# A nanobody against a helical face of 5-carboxymethyl-2-hydroxymuconate isomerase

An aspartate stands out on one helix of 5-carboxymethyl-2-hydroxymuconate isomerase from Actinomycetes, a charged side chain in a stretch of alanines and threonines. That helix and a neighbouring one, which together also present valines and glutamates, make up the site for this nanobody.

Target sequence: MPQITVEYSASLTDAFDRRAFALALHPVLAEVAGSDLGAFKTRAYRLDEAVVGDGSGEAMVHVRVALLSGRDAATKAAVSDAALTVLTEHLAGVTGQRVQATVEIAELDKDSYRKQVVGDL

Starting nanobody: EVQLVESGGGVVQPGGSLRLSCAASGSIFSNANQYWYRQAAGIERELIATISRSGSTTYVDSVKGRFTISRDNSENTMYLQMNSLRAEDTGLYYCAALVNSGGEFRFYWGQGTLVTVSS

This is the structural model for those sequences.
């Protein structure tokens, strides 16, 4: 059920490996939150235009982690802290740019959220 | 590889205090996010306290103001100071750590230490 969205500045296209980030992130968050690994889904969007602060040239990465509603505040904080920890490591190789990395926790309405697995391997 | 070993559990009366320890093999705590979880009988394990690698702490509401997480990197040990204990604090307490080893993250669990709060 966790739905993860990554938005990143186009200038980071080569330096930030989104697939490697997602594959590192999923098992970490599954442990922290006590969630099923197979339920994690991450999509990444390259931003055609990203403006940070006064527009002087900083890049950004913003990660939104949507969890089913009803999680306590400490669990959400632990998830966002862990996600930022993994994200920061995956940005450690960035040179020539200053990057603002942020994580937020969002909620999926548990009463209206639906999931179905279709097809076989 | 990291091993985590909890100690300090025991039987205590309501209102009492205990200090749990989590000793790690290797020098990992300066580069780890660390956690205390607890599990009461018949209930799933719940996160109760965290300390990030930068030293930031968080607590669930039910323990806030009563429990304090801390660590001593020179002893490679994390602690949970538990004050004003209540019957509902009874359970098996686990430490855990998220460790970055050369860019590879791994999550390690201790085996747990039992805390019983009863008259």
């Amino acid at each position: 059920m966790p739905q993860i969205t990554v938005e990143y500045s186009a200038s980071l296209t080569d330096a930030f490996d989104r697939r490697a980030f997602a594959l590192a992130l999923h098992p970490v968050l599954a442990e922290v939150a006590g969630s099923d690994l197979g339920a994690f889904k991450t999509r990444a969007y390259r931003l055609d235009e990203a403006v940070v602060g006064d527009g002087s040239g900083e890049a950004m990465v913003h990660v939104r982690v949507a969890l089913l509603s009803g999680r306590d505040a400490a669990t959400k904080a632990a998830v966002s802290d862990a996600a930022l920890t993994v994200l920061t490591e995956h940005l450690a190789g960035v040179t020539g740019q200053r990057v603002q990395a942020t994580v937020e926790i969002a909620e999926l309405d548990k009463d209206s959220y639906r999931k179905q697995v279709v097809g076989d391997l | 590889e990291v091993q985590l070993v909890e100690s300090g559990g025991g039987v205590v009366q309501p209102g009492g205090s205990l200090r749990l320890s989590c000793a790690a093999s290797g020098s990992i705590f300066s580069n780890a996010n660390q956690y205390w979880y607890r599990q009461a009988a018949g209930i799933e394990r719940e996160l109760i306290a965290t300390i990030s690698r930068s030293g930031s702490t968080t607590y669930v509401d039910s323990v806030k103001g009563r429990f304090t997480i801390s660590r001593d990197n020179s002893e490679n040990t994390m602690y949970l100071q538990m004050n004003s204990l209540r019957a509902e604090d009874t359970g098996l307490y686990y430490c855990a750590a998220l460790v970055n080893s050369g860019g590879e993250f791994r999550f390690y669990w201790g085996q747990g230490t039992l805390v019983t709060v009863s008259s």

Nothing here has been measured: every structure and every outcome is a computed prediction. Residues are numbered sequentially along each chain, with no antibody numbering scheme.

The aspartate is Asp81, and its helix also carries Ala74, Thr85, Val86 and Glu89. In the starting model, binder Val60 rests against Ala74, binder Asn33 and Arg53 meet Thr85, and binder Asn100 and Phe105 cover the Glu89 end. The target's other helix offers Val28, Glu31 and Val32 to binder Tyr35, Tyr37, Leu98, Phe107 and Trp109. The nanobody therefore uses its framework as well as its CDR loops. Each mutant is made from the current lead, initially this starting design, and compared with it.

## Across the two helices

T58Y/F107I gives a predicted gain and becomes the current lead. In CDR2, Thr58 only grazes target Ala74 and Ala77, whereas tyrosine lies against both. Alanines leave a helix surface low and open, which suits a flat ring. In CDR3, isoleucine keeps the contacts that Phe107 makes with target Glu31 and Val32, with less bulk. Elsewhere, binder Asn33 settles against Asp81 and hydrogen-bonds to its backbone, and framework Leu47 reaches target Thr75. The tyrosine is the more visible change, but the edits come together and neither can take the credit alone.

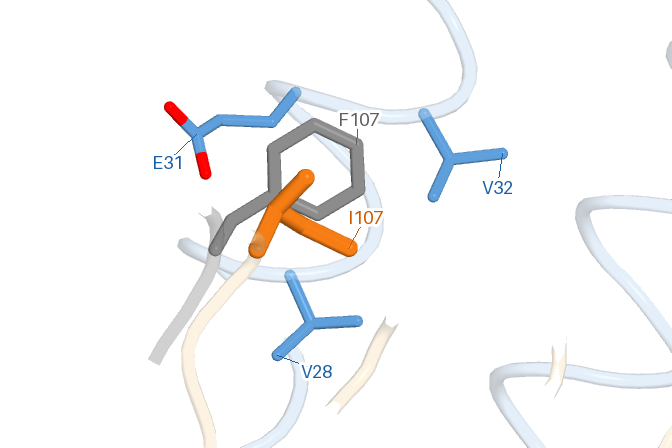
F107I beside target Val28, Glu31 and Val32, with the old side chain in gray, the new one in orange and the target's residues in blue. These views use one predicted model apiece and draw its polar contacts as dashes; a bond that most other predictions lack is treated as absent in the text.

N33F/S52N/N100L comes out far behind in the prediction. In the current lead, Asn33 of CDR1 hydrogen-bonds to target Thr85 and the Asp81 backbone, Ser52 of CDR2 touches Asp81, and Asn100 of CDR3 hydrogen-bonds to Glu89. The mutant cannot be placed reliably on the target, so it has no new contacts to read. With polar residues changed all along one helix, this result cannot say which edit does the harm.

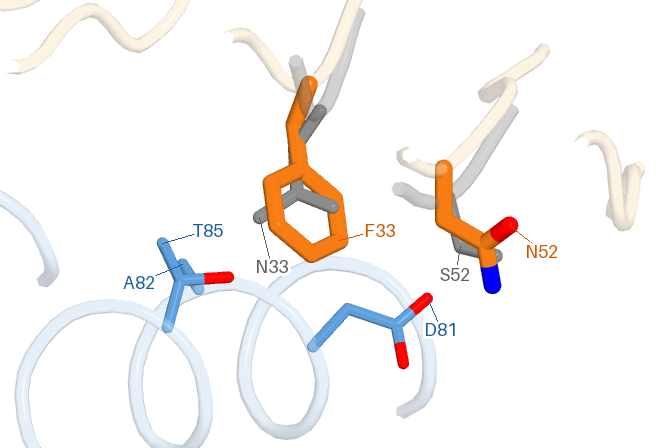
N33F and S52N with target Asp81, Ala82 and Thr85.

## The alanine patch and the centre of the site

With Y58W, the modelled interface deteriorates sharply. The CDR2 tyrosine covers target Ala74 and Ala77, and with tryptophan there the nanobody finds no convincing position. Aromatic character alone is evidently insufficient. The wider indole may not fit between the binder and the helix, or the tyrosine hydroxyl may matter in a way the contacts do not show.

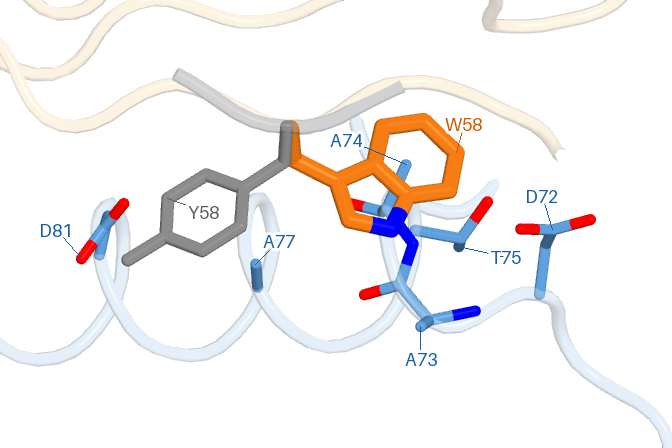
Y58W laid onto the earlier design's pose, near target Ala74, Thr75, Ala77 and Asp81.

L98K brings a large predicted loss. Leu98, at the base of CDR3, touches target Val28 on one helix and Ala82 and Thr85 on the other, so it spans the middle of the site. The lysine mutant has no dependable docking geometry. A likely reason is that its charged amine would have to shed water among side chains that offer no countercharge.

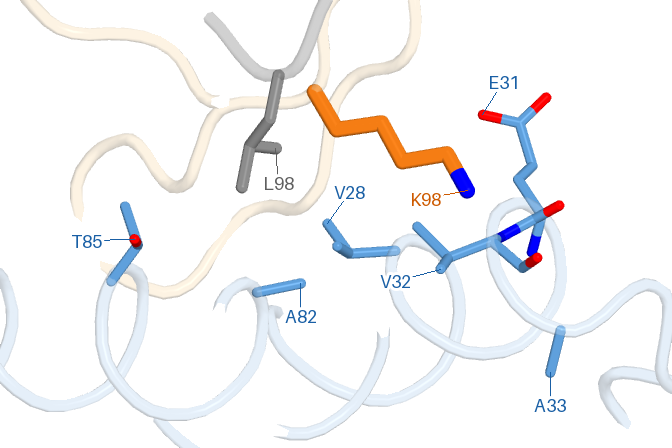
L98K laid onto the earlier design's pose, among target Val28, Val32, Ala82 and Thr85.

Predicted binding is also greatly reduced by T50I. Thr50 of CDR2 sits against target Ala78, and with isoleucine the arrangement of the complex becomes uncertain. A greasier residue facing an alanine looks reasonable on paper, but isoleucine is larger and lacks the hydroxyl. If the surfaces already meet closely here, a little extra volume could hold them apart.

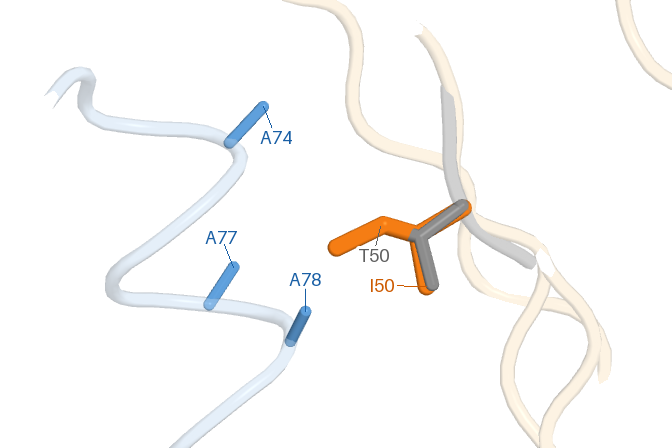
T50I laid onto the earlier design's pose, facing target Ala74, Ala77 and Ala78.

## Asp81 and Thr85

N33F on its own falls far behind the current lead in the prediction and yields no trustworthy pose. Phenylalanine cannot reproduce the asparagine's hydrogen bonds to target Thr85 and the Asp81 backbone, and it needs much more room. This edit is enough to account for the loss with N33F/S52N/N100L, which leaves open what the other two edits do.

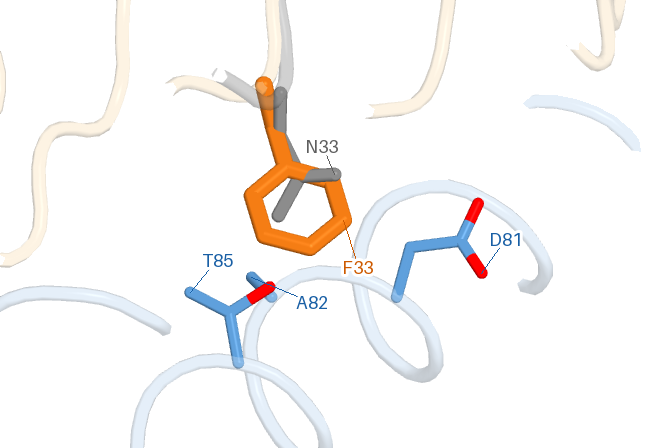
N33F laid onto the earlier design's pose, beside target Asp81, Ala82 and Thr85.

For N33S/R53N, the predicted loss is again large. Ser33 gives up the hydrogen bonds of Asn33 and only brushes target Thr85. In CDR2, Arg53 leans on that same threonine, while the shorter Asn53 hardly reaches it. Both replacements are polar, so the inference is that reach and geometry matter as well as polarity, though the cost cannot be divided between them.

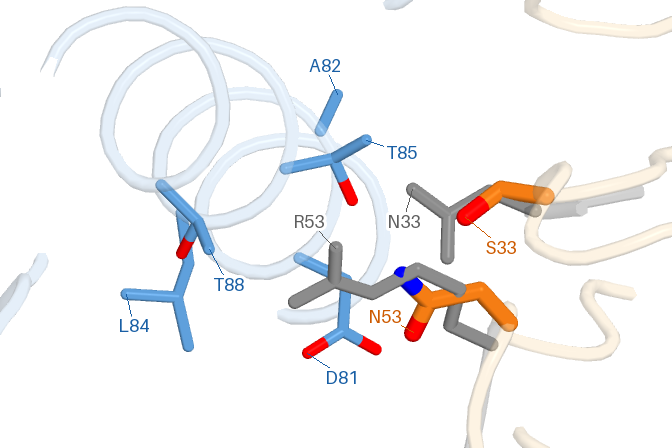
N33S/R53N with target Asp81, Ala82, Leu84, Thr85 and Thr88.

## Glu89 and the Val32 helix

F29L/N100S leaves predicted binding essentially unchanged, and the current lead stays. Position 29 in CDR1 makes no lasting contact with the target as either residue. Ser100 loses the asparagine's hydrogen bond to target Glu89 and barely reaches it, while a close approach between like charges, binder Asp61 and target Asp72, also disappears. Unless these effects cancel, the hydrogen bond seems to be worth little, as is common where water can compete for a carboxylate.

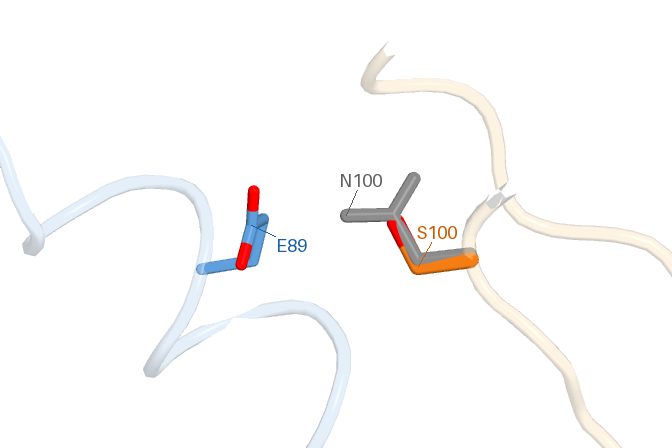
N100S next to target Glu89.

Y35F comes out about level in the prediction and is not carried forward. With or without its hydroxyl, this CDR1 ring lies against target Val32 and Ala78, which suggests that the ring does the work. Binder Asn33 loses its close packing with Asp81, and the unfavorable approach of binder Asp61 to target Asp72 goes too, with no clear net effect.

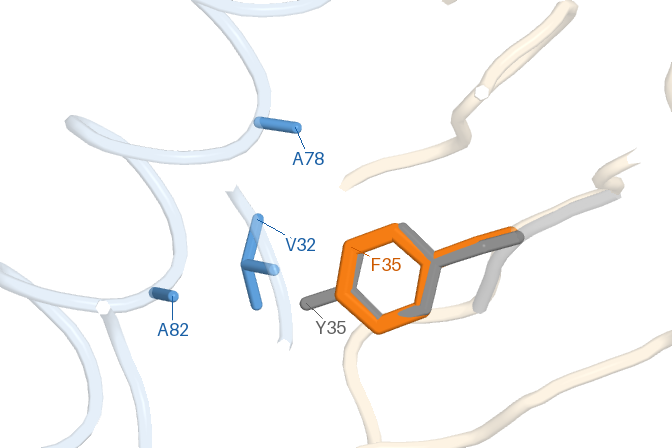
Y35F with target Val32, Ala78 and Ala82.

The modelled interface deteriorates badly with Y59I/I107W. In the current lead, Tyr59 of CDR2 only skims target Asp72 and Ala74, and Ile107 fits against Glu31 and Val32. No reliable complex emerges for the mutant. Position 107 accommodates both phenylalanine and isoleucine, but tryptophan may exceed the space. Equally, Tyr59 may support the nanobody's own fold.

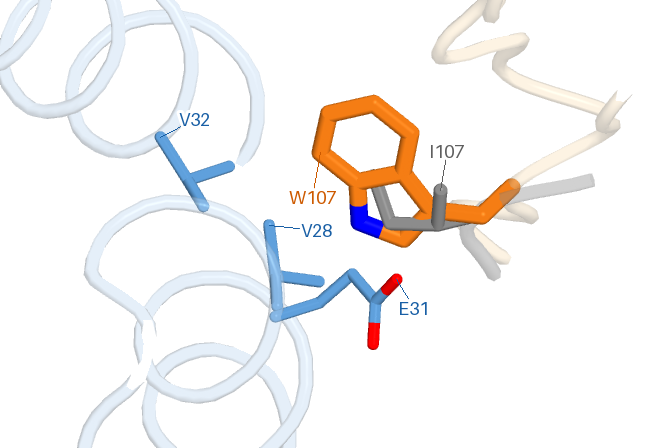
I107W beside target Val28, Glu31 and Val32.

N100L comes out ahead in the prediction and is carried forward into the current lead. The hydrogen bond to target Glu89 gives way to packing against that residue, and binder Glu104 now touches target Ala24 and hydrogen-bonds to His90. A glutamate has methylene groups beneath its charge, and leucine plausibly covers them. That reading fits the serine mutant, which drops the hydrogen bond, adds no packing and stays level. Because this edit comes alone, the gain belongs to it.

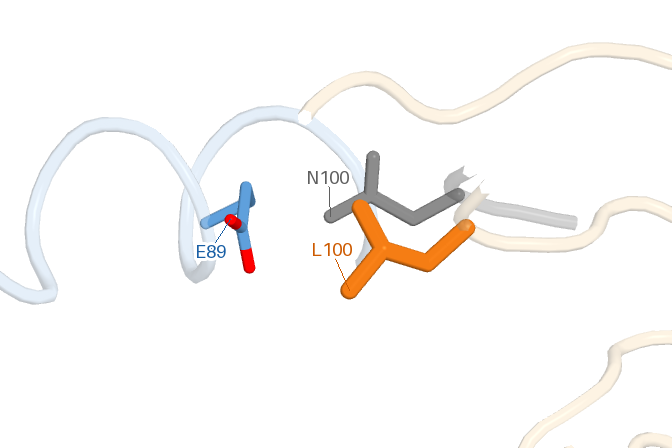
N100L next to target Glu89.

Predicted binding is reduced with N33P/L100F. Pro33 still touches target Asp81 and Thr85 but cannot hydrogen-bond to them, and Phe100 meets Glu89 as leucine does. Binder Arg53 gains a backbone hydrogen bond to Asp81, and framework Trp109 packs more closely with target Glu31. Against that, binder Tyr35 leaves Val32, and Glu104 leaves target Ala24 and His90. The loss agrees with the other mutants lacking Asn33, although the phenylalanine may contribute.

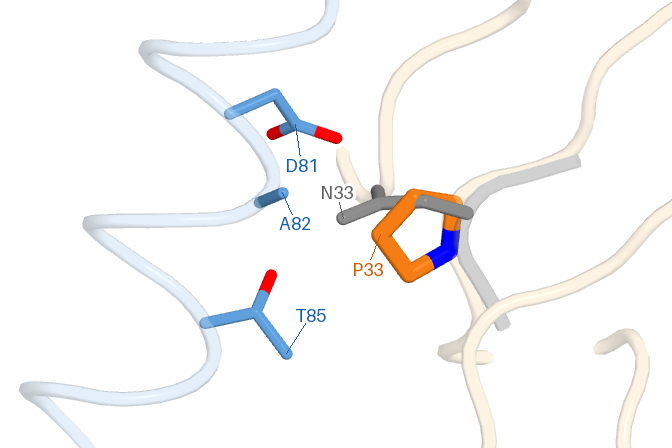
N33P with target Asp81, Ala82 and Thr85.

## CDR2 and CDR3 along the helices

I28T/S52N/F105L improves the modelled interface, and this mutant becomes the current lead. Asn52 keeps the serine's contact with target Asp81 and adds a hydrogen bond to it, the longer amide being a natural donor for an aspartate. Leu105 in CDR3 covers target Thr85, Val86 and Glu89 just as phenylalanine does, and binder position 28 in CDR1 has no steady contact either way. The new hydrogen bond is an attractive explanation, but no mutant isolates it. The contacts of binder Glu104 with Ala24 and His90 disappear, so they appear dispensable.

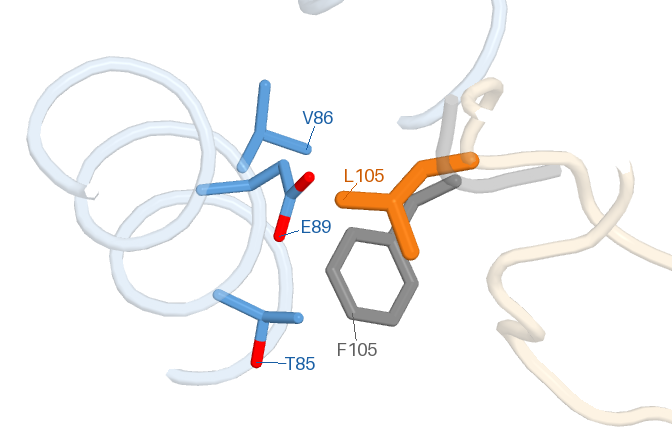
F105L against target Thr85, Val86 and Glu89.

A large predicted loss follows from N52Y/I107M. Tyr52 touches target Asp81 without the hydrogen bond. Met107 keeps Glu31 and Val32 but misses target Val28, which isoleucine reaches in the current lead. Binder Asn33 also loses its hold on Asp81, and Tyr35 parts from Val32. Contacts weaken on both helices, as though the nanobody were slightly unseated, and either edit could be responsible.

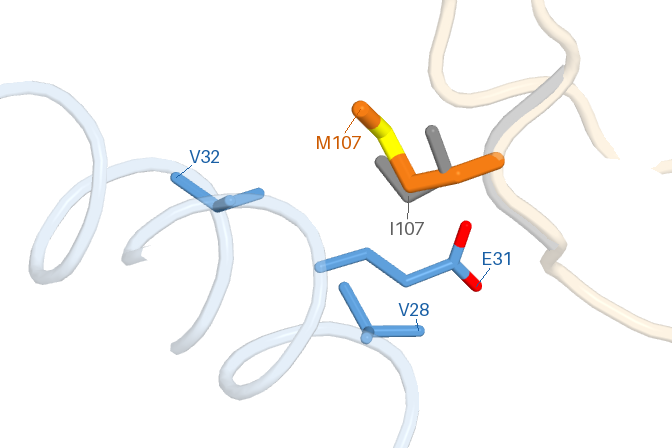
I107M beside target Val28, Glu31 and Val32.

S54D/G55D ends up far behind in the prediction. Neither CDR2 position has a steady target contact before or after, so the contacts do not explain the result. Added negative charge may be unwelcome near an acidic site, or the turn may need glycine's backbone freedom to position binder Asn52 and Arg53.

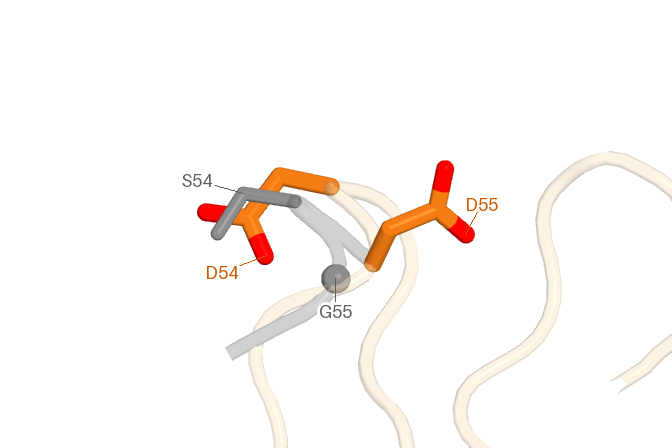
S54D/G55D, with no target residue close enough to be drawn.

With N52K, predicted binding is much reduced. Lysine stays in contact with target Asp81 and even forms a salt bridge in place of the asparagine's hydrogen bond. Elsewhere, however, binder Asn33, Tyr35 and Leu47 lose their packing against target Asp81, Val32 and Thr75, respectively. Making room for the long side chain probably shifts the whole binding face, as may also happen with Tyr52. An attractive charge pair need not repay the packing it disturbs.

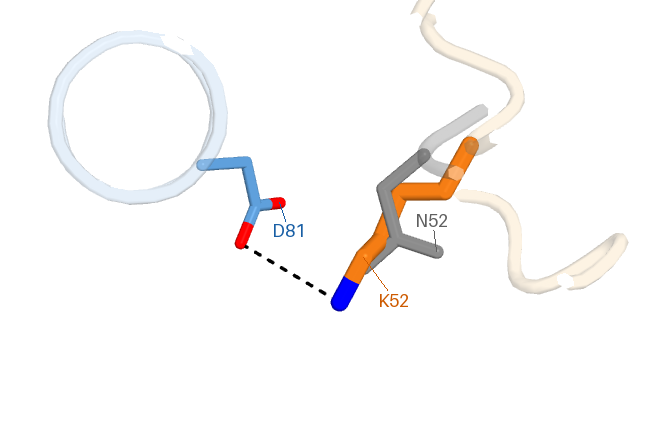
N52K next to target Asp81.

N52I/L98H/L100I produces a severe predicted loss, with no well-defined placement on the target. Ile52 cannot hydrogen-bond to target Asp81. His98 puts a polar ring where leucine joins Val28, Ala82 and Thr85, and Ile100 changes the branching of the side chain facing Glu89. The histidine recalls the polar lysine at the same position, but any of these edits could contribute.

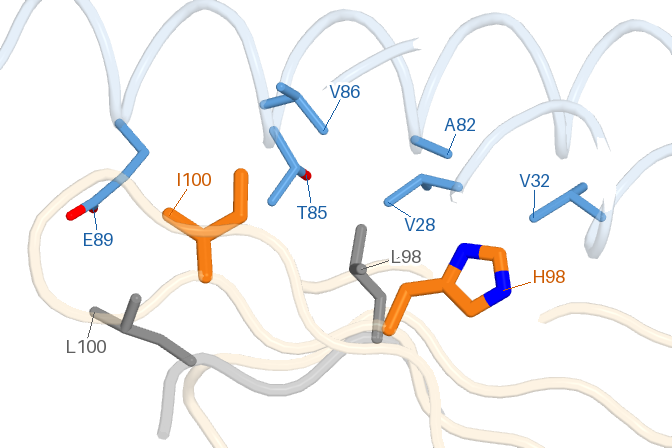
L98H and L100I laid onto the earlier design's pose, with target Val28, Ala82, Thr85 and Glu89.

## The rim of the interface

R53K/Y58L comes out behind in the prediction. Lys53 preserves the charge but keeps only a glancing contact with target Thr85, suggesting that arginine's length and shape are useful there. Leu58 still meets target Ala74 and Ala77, though perhaps less fully than a flat ring. Their separate effects remain unresolved.

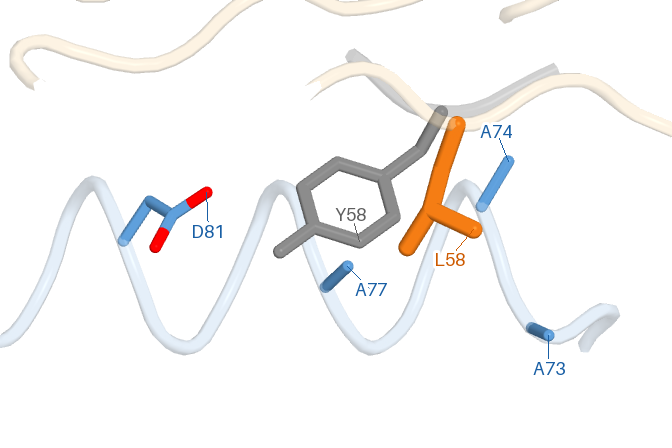
Y58L with target Ala73, Ala74, Ala77 and Asp81.

N31G/V99I/S101L makes no appreciable difference to predicted binding, and the current lead is retained. Binder position 31 in CDR1 and positions 99 and 101 in CDR3 have no persistent contact with the target before or after. Adding hydrophobic bulk to a CDR seems to achieve little when the side chains do not engage the target.

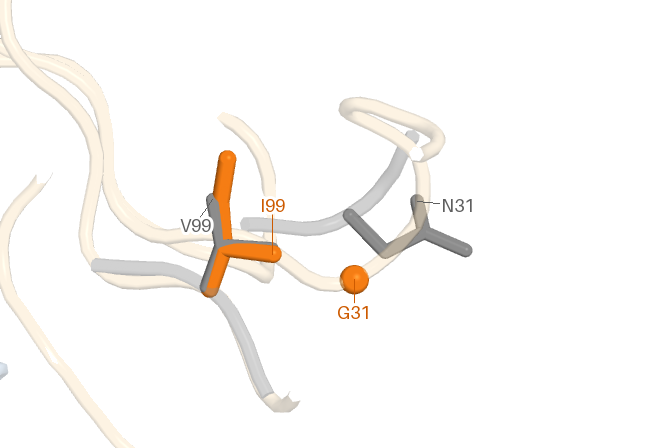
N31G and V99I, with no target residue close enough to be drawn.

## The whole interface

The best design overall is the starting nanobody with I28T/S52N/T58Y/N100L/F105L/F107I. It comes out far ahead of the start in the prediction, and its interface is modelled with confidence.

Final nanobody: EVQLVESGGGVVQPGGSLRLSCAASGSTFSNANQYWYRQAAGIERELIATINRSGSTYYVDSVKGRFTISRDNSENTMYLQMNSLRAEDTGLYYCAALVLSGGELRIYWGQGTLVTVSS

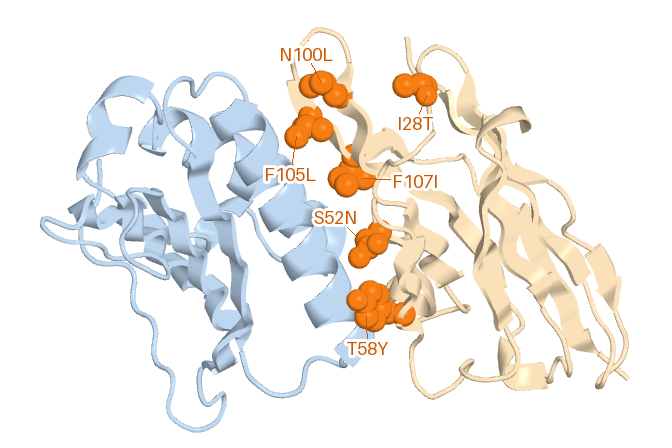
The whole final complex, with the target in pale blue, the binder in pale orange and the side chains that differ from the start as orange spheres.

Around target Asp81, the predictions favor compact, neutral hydrogen-bonding side chains. Binder Asn33 links the Asp81 backbone to Thr85, Asn52 bonds to Asp81, and Arg53 rests on Thr85 alongside them. Every mutant that replaces either asparagine shows a predicted loss, including the one that offers a salt bridge.

Around that polar centre, they favor hydrophobic side chains of moderate size: binder Leu98 between the helices, Ile107 over target Val28, Glu31 and Val32, and Leu100 and Leu105 at the Glu89 end. At position 100, packing against the glutamate does better than hydrogen bonding to it. The target's alanines are matched by tyrosine at 58, a small threonine at 50 and an aromatic ring at 35, whose hydroxyl appears optional. Framework Tyr37 and Trp109 hydrogen-bond to the target's Val32 backbone and to Glu31, and Leu47 covers Ala74 and Thr75, although no edit tests them.

The predictions argue against extra bulk at binder positions 33, 50, 52 and 58, against charge at 98 and, less certainly, against tryptophan or methionine at 107 and aspartates in the CDR2 turn. What they favor for this target is a close-fitting, largely hydrophobic face with short amides placed around Asp81.